# A nanobody against ribosome-binding factor A: review of the interface

The starting design is a nanobody that sits across a helix, a loop and a strand of bacterial ribosome-binding factor A. All structures and binding changes described here come from a computational model, not from experimental observation.

Target: MSVLPYKRADRVAELLKEEISRILAEEVKDPRIGMVTITRVRLTDDLRYARVYFSVMGGVQKRDQSLTGLNRAKQFIRAEIRAHTDLRYTPEVEFLYDDSLDYSERIEHLIAEIHRSKENDEA

Starting design: QVQLQESGGGLVEAGGSLRLSCLGSGLTSSIVETGWFRQAPGKEREFVASIKKVTGSTNYADSVKGRFTISRDNAKNTVYLQMSSLKPEDTAVYYCAGLLLSGGGVWGQGTQVTVSS

Co-folded model of the target and the binder:
Amino acid sequence: MSVLPYKRADRVAELLKEEISRILAEEVKDPRIGMVTITRVRLTDDLRYARVYFSVMGGVQKRDQSLTGLNRAKQFIRAEIRAHTDLRYTPEVEFLYDDSLDYSERIEHLIAEIHRSKENDEA
Amino acid sequence: QVQLQESGGGLVEAGGSLRLSCLGSGLTSSIVETGWFRQAPGKEREFVASIKKVTGSTNYADSVKGRFTISRDNAKNTVYLQMSSLKPEDTAVYYCAGLLLSGGGVWGQGTQVTVSS
């Protein structure tokens, strides 16, 4: 009998992505952390190590400040994960910048400029 | 399913004030932080200010601290940017941005602010 392609590590990675996103939005107050999006989580098969990829809205200038803030908040984030999930293992967390969304944001920005120019021309 | 619409832009003399509004519509409960960015011609988009939904914590770019104030009116689903002591270098298209709990973000179309000397 075939099994779905999702593995336990993949399901836990999605849980971590959701929980880390919530923790950053609702619990963490470090001003060095910009408007951060968690883009994906890659968890090792033994569930002990998570690479947490992030992007910062509006460009790369806040990247280093955000990484510094995320690293300082790392143990708080792990404690919140432990408190709000039923995971037996709270993985170590490494935050990594995901620059693929910078390209996507540049495209979205260009599209918005085109729409604003089009609306002005039609006025 | 979340949409943001900026308003309040225009022409203002240096030293003047202007208030921008960012009206959210649709599934706005999914927004966890709202911010303002700006882009002058030929320059990269830059962060201006942001406010977190739950904590109300604010963050400002150094270039606008003490002159700009971000605030939120939850009843109106609106985030404001009060701009004071405006300078010609504040001239830009101002964009409202919303960070989603699910990850990712939404952008408004932008509103032009022009500060004449």

Numbering is sequential along each chain and follows no antibody scheme. The nanobody's Glu33, Phe37, Ser50 and Leu99 surround the target's Met35, while Phe37, Leu99 and Trp107 also cover target Met57. Binder Val32 and Val54 rest on the target helix at Ala25 and Glu26. In CDR2, Lys52 and Asn59 hydrogen-bond to the target backbone, and the nanobody framework reaches the target's His109 and Arg116.

## L99Y

Placing tyrosine at CDR3 position 99 gives a mutant that ranks far worse than the start. Leu99 lies against the target's Met35, Val36, Thr37 and Met57, whereas with tyrosine the model cannot place the nanobody reliably. A rigid ring may be too large for this enclosed spot.

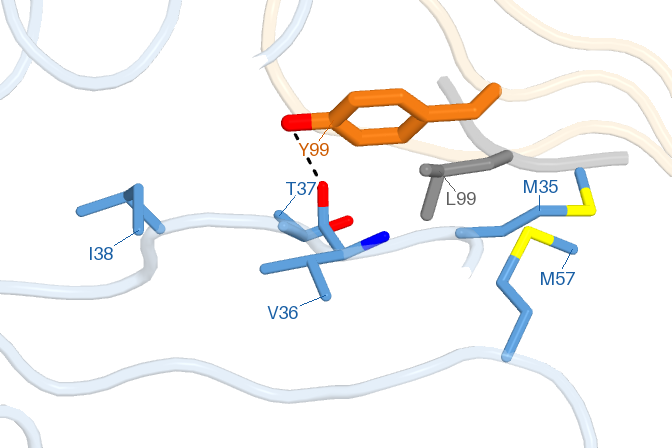
L99Y near target Met35, Val36, Thr37 and Met57, with the old side chain gray, the new one orange and target residues blue. The close-ups each come from a single predicted structure, whose polar contacts are dashed; the discussion ignores those that don't recur across predictions.

## S57T

The predicted effect of S57T, in CDR2, is positive, and this mutant becomes the best design so far. Serine only grazes the target's Lys29, but threonine packs against it. The added methyl group plausibly meets the hydrocarbon part of the lysine, at the small price of the contact between binder Leu99 and target Thr37.

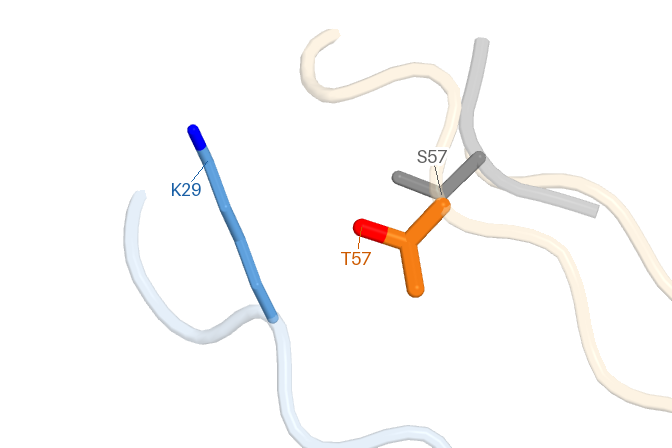
S57T beside target Lys29.

## L101N

With L101N in CDR3, the design ranks far below the best design so far. Leucine brushes the target helix at Ser21, Arg22 and Ala25, while asparagine makes no lasting contact. Binder Asn59 also loses hydrogen bonds to target Ile33 and Lys62, and binder Glu44 loses a salt bridge to target Arg106. The leucine may support the pose more than its light contacts suggest.

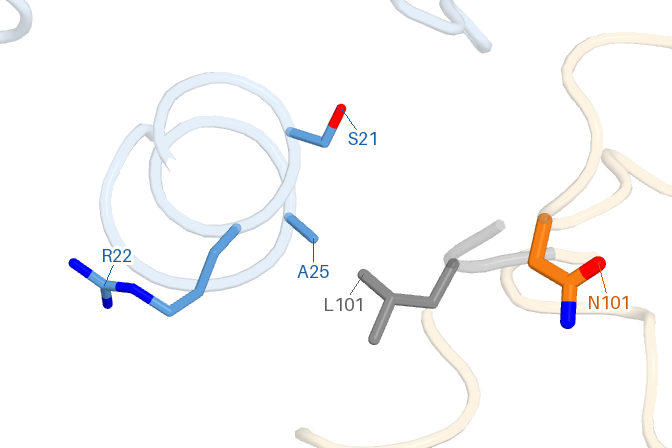
L101N with target Ser21, Arg22 and Ala25.

## E33S

Changing CDR1's Glu33 to serine leaves the ranking about level, and glutamate stays. Both residues pack on target Met35, so the negative charge appears dispensable. Binder Lys52 gains a backbone bond to target Val28, while the salt bridge to target Arg106 disappears without evident net cost.

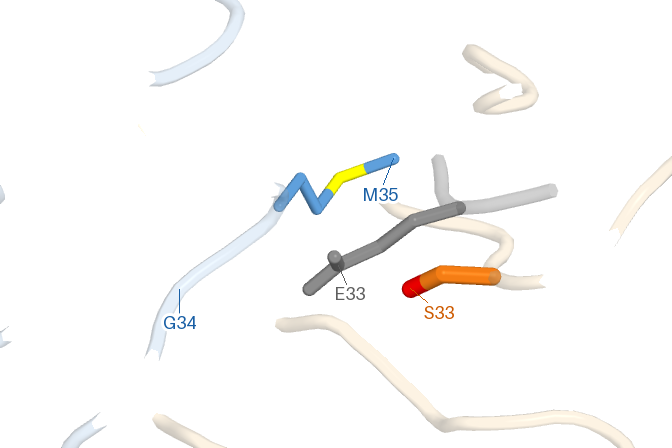
E33S beside target Gly34 and Met35.

## N59R

N59R, in CDR2, has a negative predicted effect. Asparagine hydrogen-bonds to the target's Lys62 and to the backbone of Pro31 and Ile33. Arginine trades these for a backbone bond to target Gly34, and binder Phe47 loses contact with that lysine. A short, neutral amide probably suits this loop better than a long side chain bringing positive charge toward a lysine.

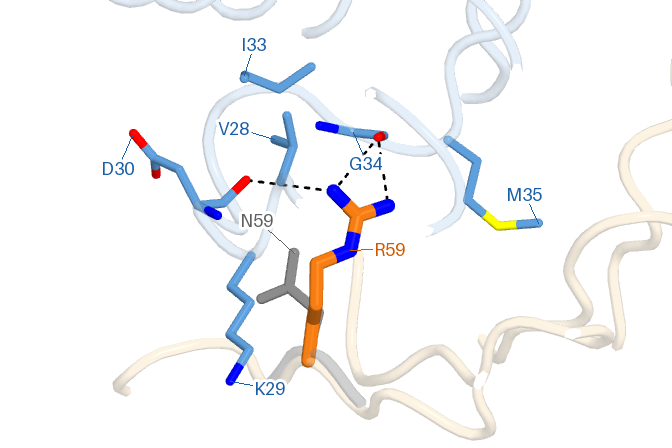
N59R near target Asp30, Ile33 and Gly34, with the old binder overlaid on the new pose.

## G105P

The mutant with proline at CDR3 position 105 ranks about the same, so the mutation is not kept. Proline packs on target Met57, which glycine scarcely reaches. However, binder Leu99 loses target Val36 and binder Trp107 loses target Gly58, which may cancel the gain.

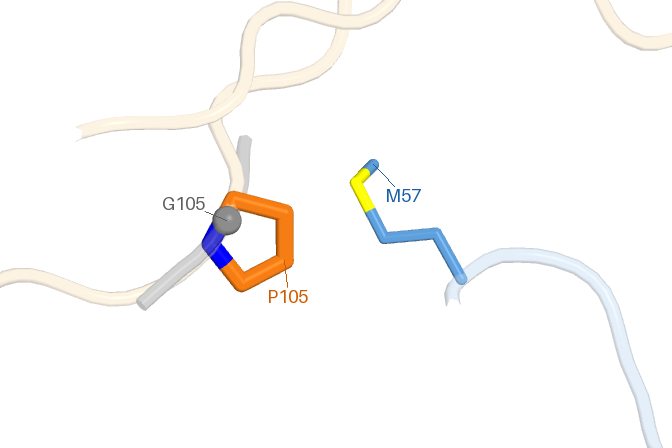
G105P beside target Met57.

## V32Y

V32Y, in CDR1, ranks much worse. Valine sits against the target's Ala25, and with tyrosine no dependable binding pose emerges. Alanine lets a partner approach the helix closely, probably leaving too little room for an aromatic ring.

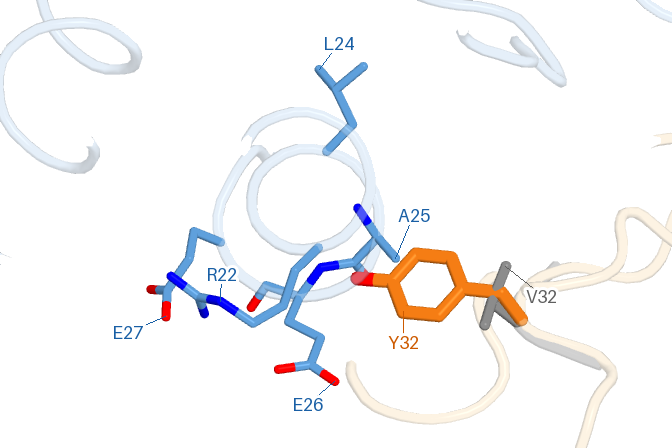
V32Y near target Arg22, Ala25 and Glu26, with the mutant overlaid on the earlier design's pose.

## L99Q

Glutamine at CDR3 position 99 has a negative predicted effect. It retains leucine's packing on target Met35 and Val36 and adds a hydrogen bond to Thr37, but gives up Met57. Binder Asn59 also loses its bond to target Lys62. The new hydrogen bond apparently does not repay putting an amide among nonpolar side chains.

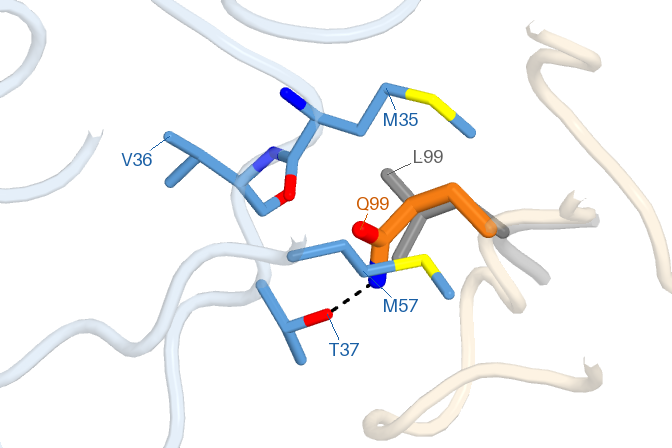
L99Q among target Met35, Val36, Thr37 and Met57.

## L101W

The L101W mutant ranks far worse. Where this CDR3 leucine skims the target helix, tryptophan only grazes target Thr37, and the nanobody shifts, breaking the bond from its Asn59 to target Lys62. The large indole seems hard to accommodate beside the helix.

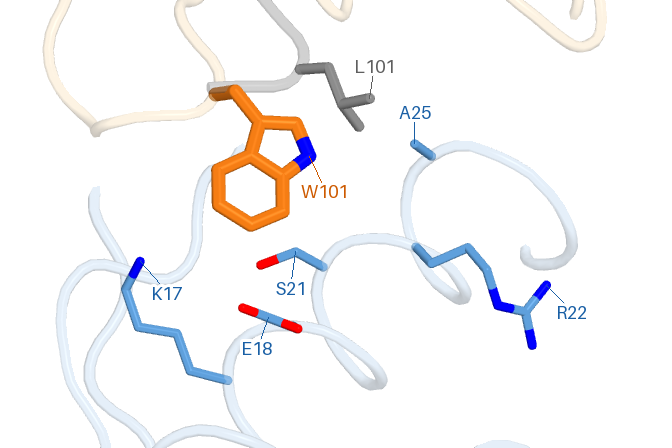
L101W with target Glu18, Ser21, Arg22 and Ala25.

## E33P

For E33P in CDR1, the predicted effect is strongly negative. Proline loses glutamate's contact with target Met35, and the pose moves, pulling binder Val32 off target Ala25. Binder Ala97 and Leu99 pick up new contacts, evidently too little to compensate. Proline restricts the backbone and lacks an amide hydrogen, so it may distort this part of the nanobody.

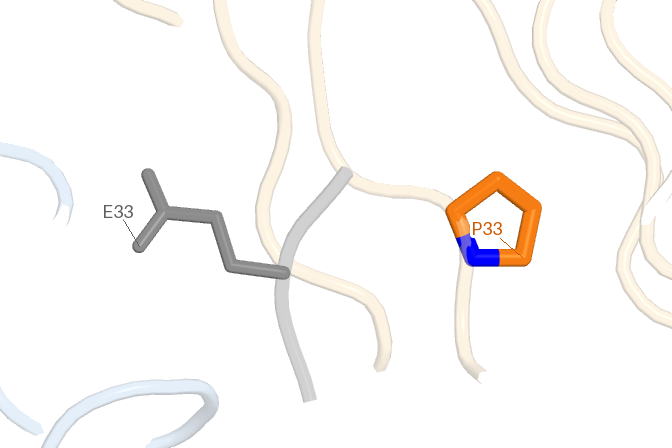
E33P with the old binder overlaid on the new pose and no target residue near enough to draw.

## L101I

Swapping CDR3's Leu101 for isoleucine makes the design rank much worse. The light contact with the target helix vanishes and the pose shifts, separating binder Lys52 from target Leu24 and binder Val54 from target Glu26. The two isomers are similarly hydrophobic, which points to shape: isoleucine branches closer to the backbone.

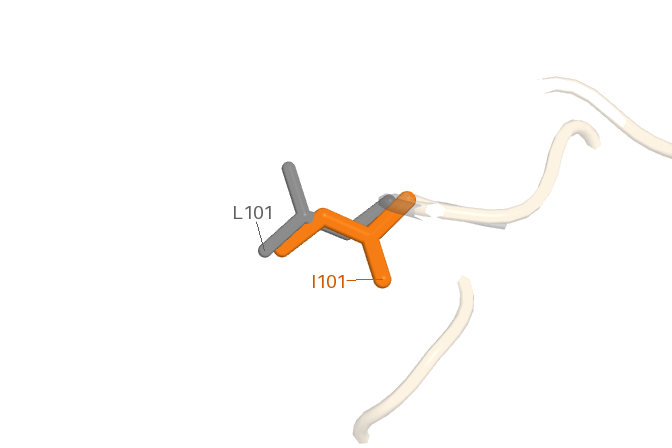
L101I with the old binder overlaid on the new pose and no target residue within drawing range.

## G35W

G35W, in the nanobody's CDR1, ranks far worse. Glycine just reaches the target's Met35, and the tryptophan mutant has no convincing placement on the target. The absence of a side chain here probably leaves space that the methionine needs.

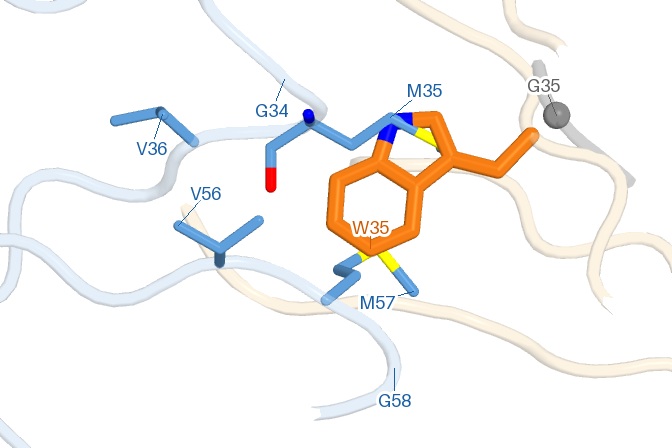
G35W near target Met35, Val36 and Met57, with the mutant overlaid on the earlier design's pose.

## L100F

L100F, in CDR3, ranks better and joins S57T in the best design so far. Neither leucine nor phenylalanine holds a steady contact with the target, so direct packing does not explain the result. Binder Thr55 gains target Glu26 and binder Leu101 settles on target Ser21, while the salt bridge to target Arg106 is lost. An indirect effect on loop shape is possible.

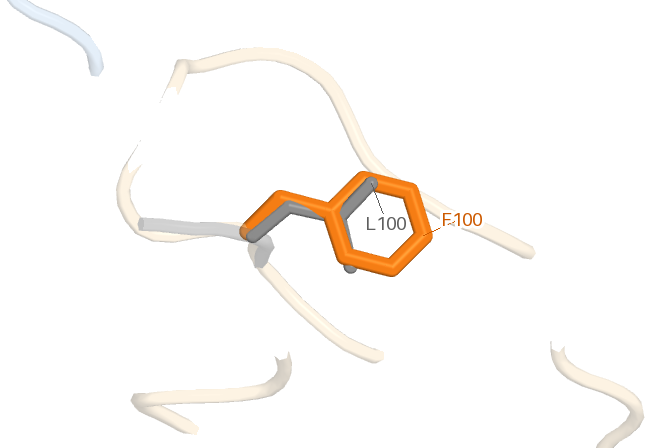
L100F, with no target residue close enough to draw.

## L99N

The predicted effect of asparagine at CDR3 position 99 is negative. Leucine packs on target Met35, Val36 and Met57, whereas asparagine packs only on Met35 and hydrogen-bonds to the Val36 backbone. As with glutamine, a polar bond seems a poor exchange for hydrocarbon contact.

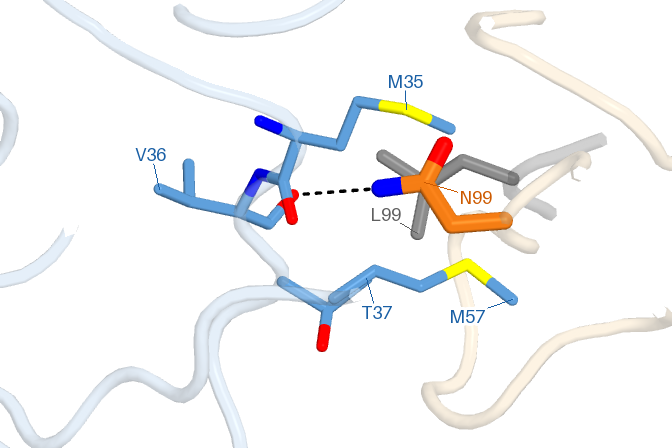
L99N among target Met35, Val36, Thr37 and Met57.

## E33L

With leucine replacing CDR1's Glu33, the mutant ranks far worse. It still packs on target Met35, but binder Asn59 loses its bonds to target Ile33 and Lys62, despite gains by binder Lys52 and Leu99. Since serine is tolerated, lost charge is an unlikely cause. A branched, nonpolar side chain may instead unsettle the neighboring fit.

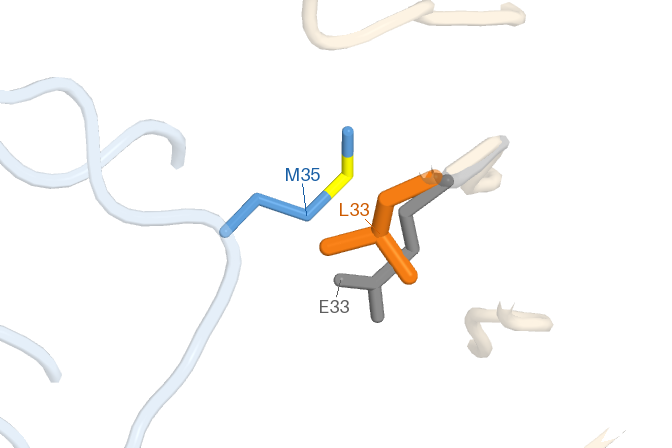
E33L beside target Met35, with the old binder overlaid on the new pose.

## L101F

L101F, in CDR3, ranks worse. Phenylalanine keeps leucine's packing on target Ser21 and adds Arg22, so the contacts do not account for the decline. With asparagine, tryptophan and isoleucine also falling short, leucine's particular shape appears to matter.

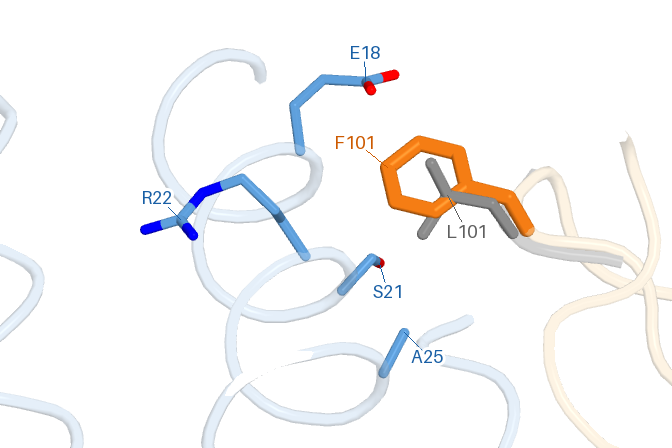
L101F with target Glu18, Ser21, Arg22 and Ala25.

## G105V

Valine at CDR3 position 105 has a positive predicted effect and is carried into the best design so far, alongside S57T and L100F. It turns glycine's marginal contact with target Met57 into packing. The backbone of binder Tyr60 gains a bond to target Lys62, although binder Phe37, Lys52 and Ala97 lose contacts with target Gly58, Leu24 and Met57, respectively. Valine may offer useful nonpolar surface without proline's backbone constraint.

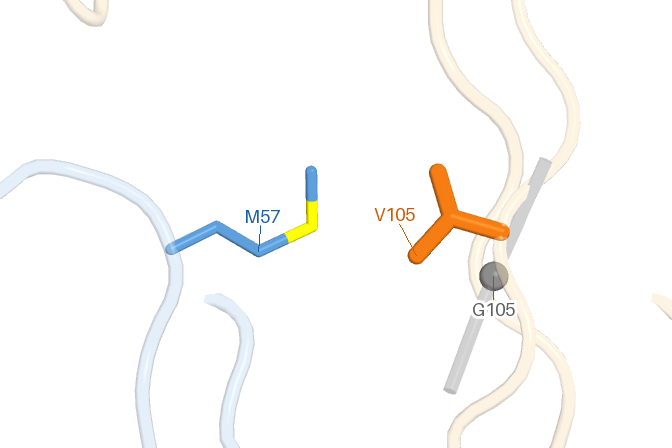
G105V beside target Met57.

## V105W

Enlarging that CDR3 valine to tryptophan gives a mutant that ranks far worse. Both side chains pack on target Met57, so the contacts alone offer no explanation. The indole may simply exceed the available space.

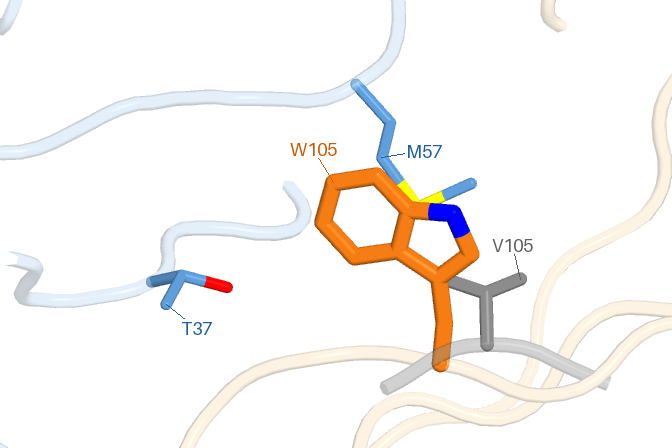
V105W near target Thr37 and Met57.

## L99K

The predicted effect of L99K in CDR3 is roughly neutral, and leucine is retained. In this background leucine packs only on target Met35. Lysine keeps that contact and adds both packing and a backbone hydrogen bond at target Val36. Its long hydrocarbon stem may stand in for leucine in a way the amides cannot, though those were tested in earlier backgrounds.

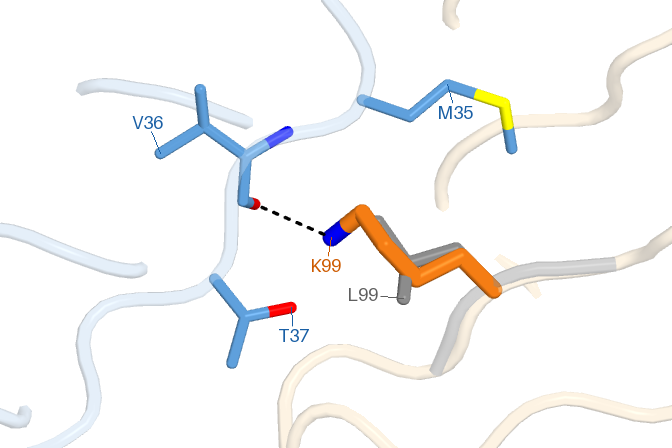
L99K near target Met35, Val36 and Thr37, with the old binder overlaid on the new pose.

## The design with S57T, L100F and G105V

The best design overall carries these three mutations. It ranks far better than the start, and its interface is modelled with confidence.

Final design: QVQLQESGGGLVEAGGSLRLSCLGSGLTSSIVETGWFRQAPGKEREFVASIKKVTGTTNYADSVKGRFTISRDNAKNTVYLQMSSLKPEDTAVYYCAGLFLSGGVVWGQGTQVTVSS

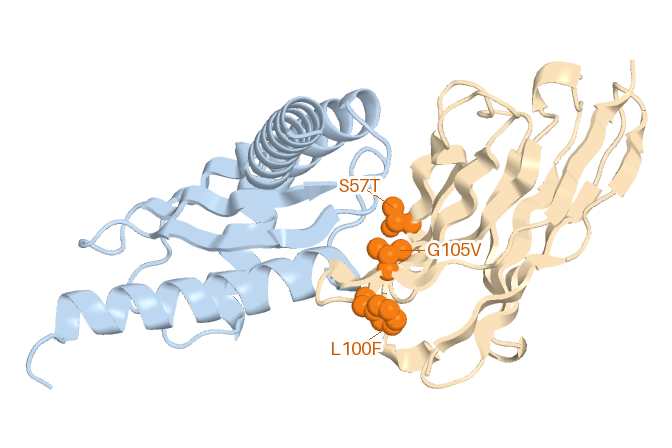
The final complex, with the target pale blue, the binder pale orange and side chains that differ from the start as orange spheres.

## What the target asks of a binder

The predictions favor close, moderately sized packing around the target's two interface methionines. Binder Glu33, Phe37, Phe47, Ser50 and Leu99 surround target Met35, while binder Phe37, Val105 and Trp107 cover target Met57. Position 99 suits leucine or lysine, apparently for their flexible hydrocarbon, and position 105 does best with valine. Position 33 accepts glutamate or serine, and position 35 is best left as glycine.

Along the target helix, the model prefers binder Val32 against Ala25 and binder Leu101 against Ser21. At the adjoining target loop it favors binder Thr57 packing on Lys29 and Pro31, and binder Asn59 bonding to the loop backbone and to target Lys62. Binder Phe100 helps without steadily touching the target.

The changes predicted to hurt are large aromatics at binder positions 32, 35, 99, 101 and 105, amides at 99, proline or leucine at 33, arginine at 59, and even a close substitute for Leu101. An added contact is no guarantee of improvement, and the salt bridge to target Arg106 appears expendable.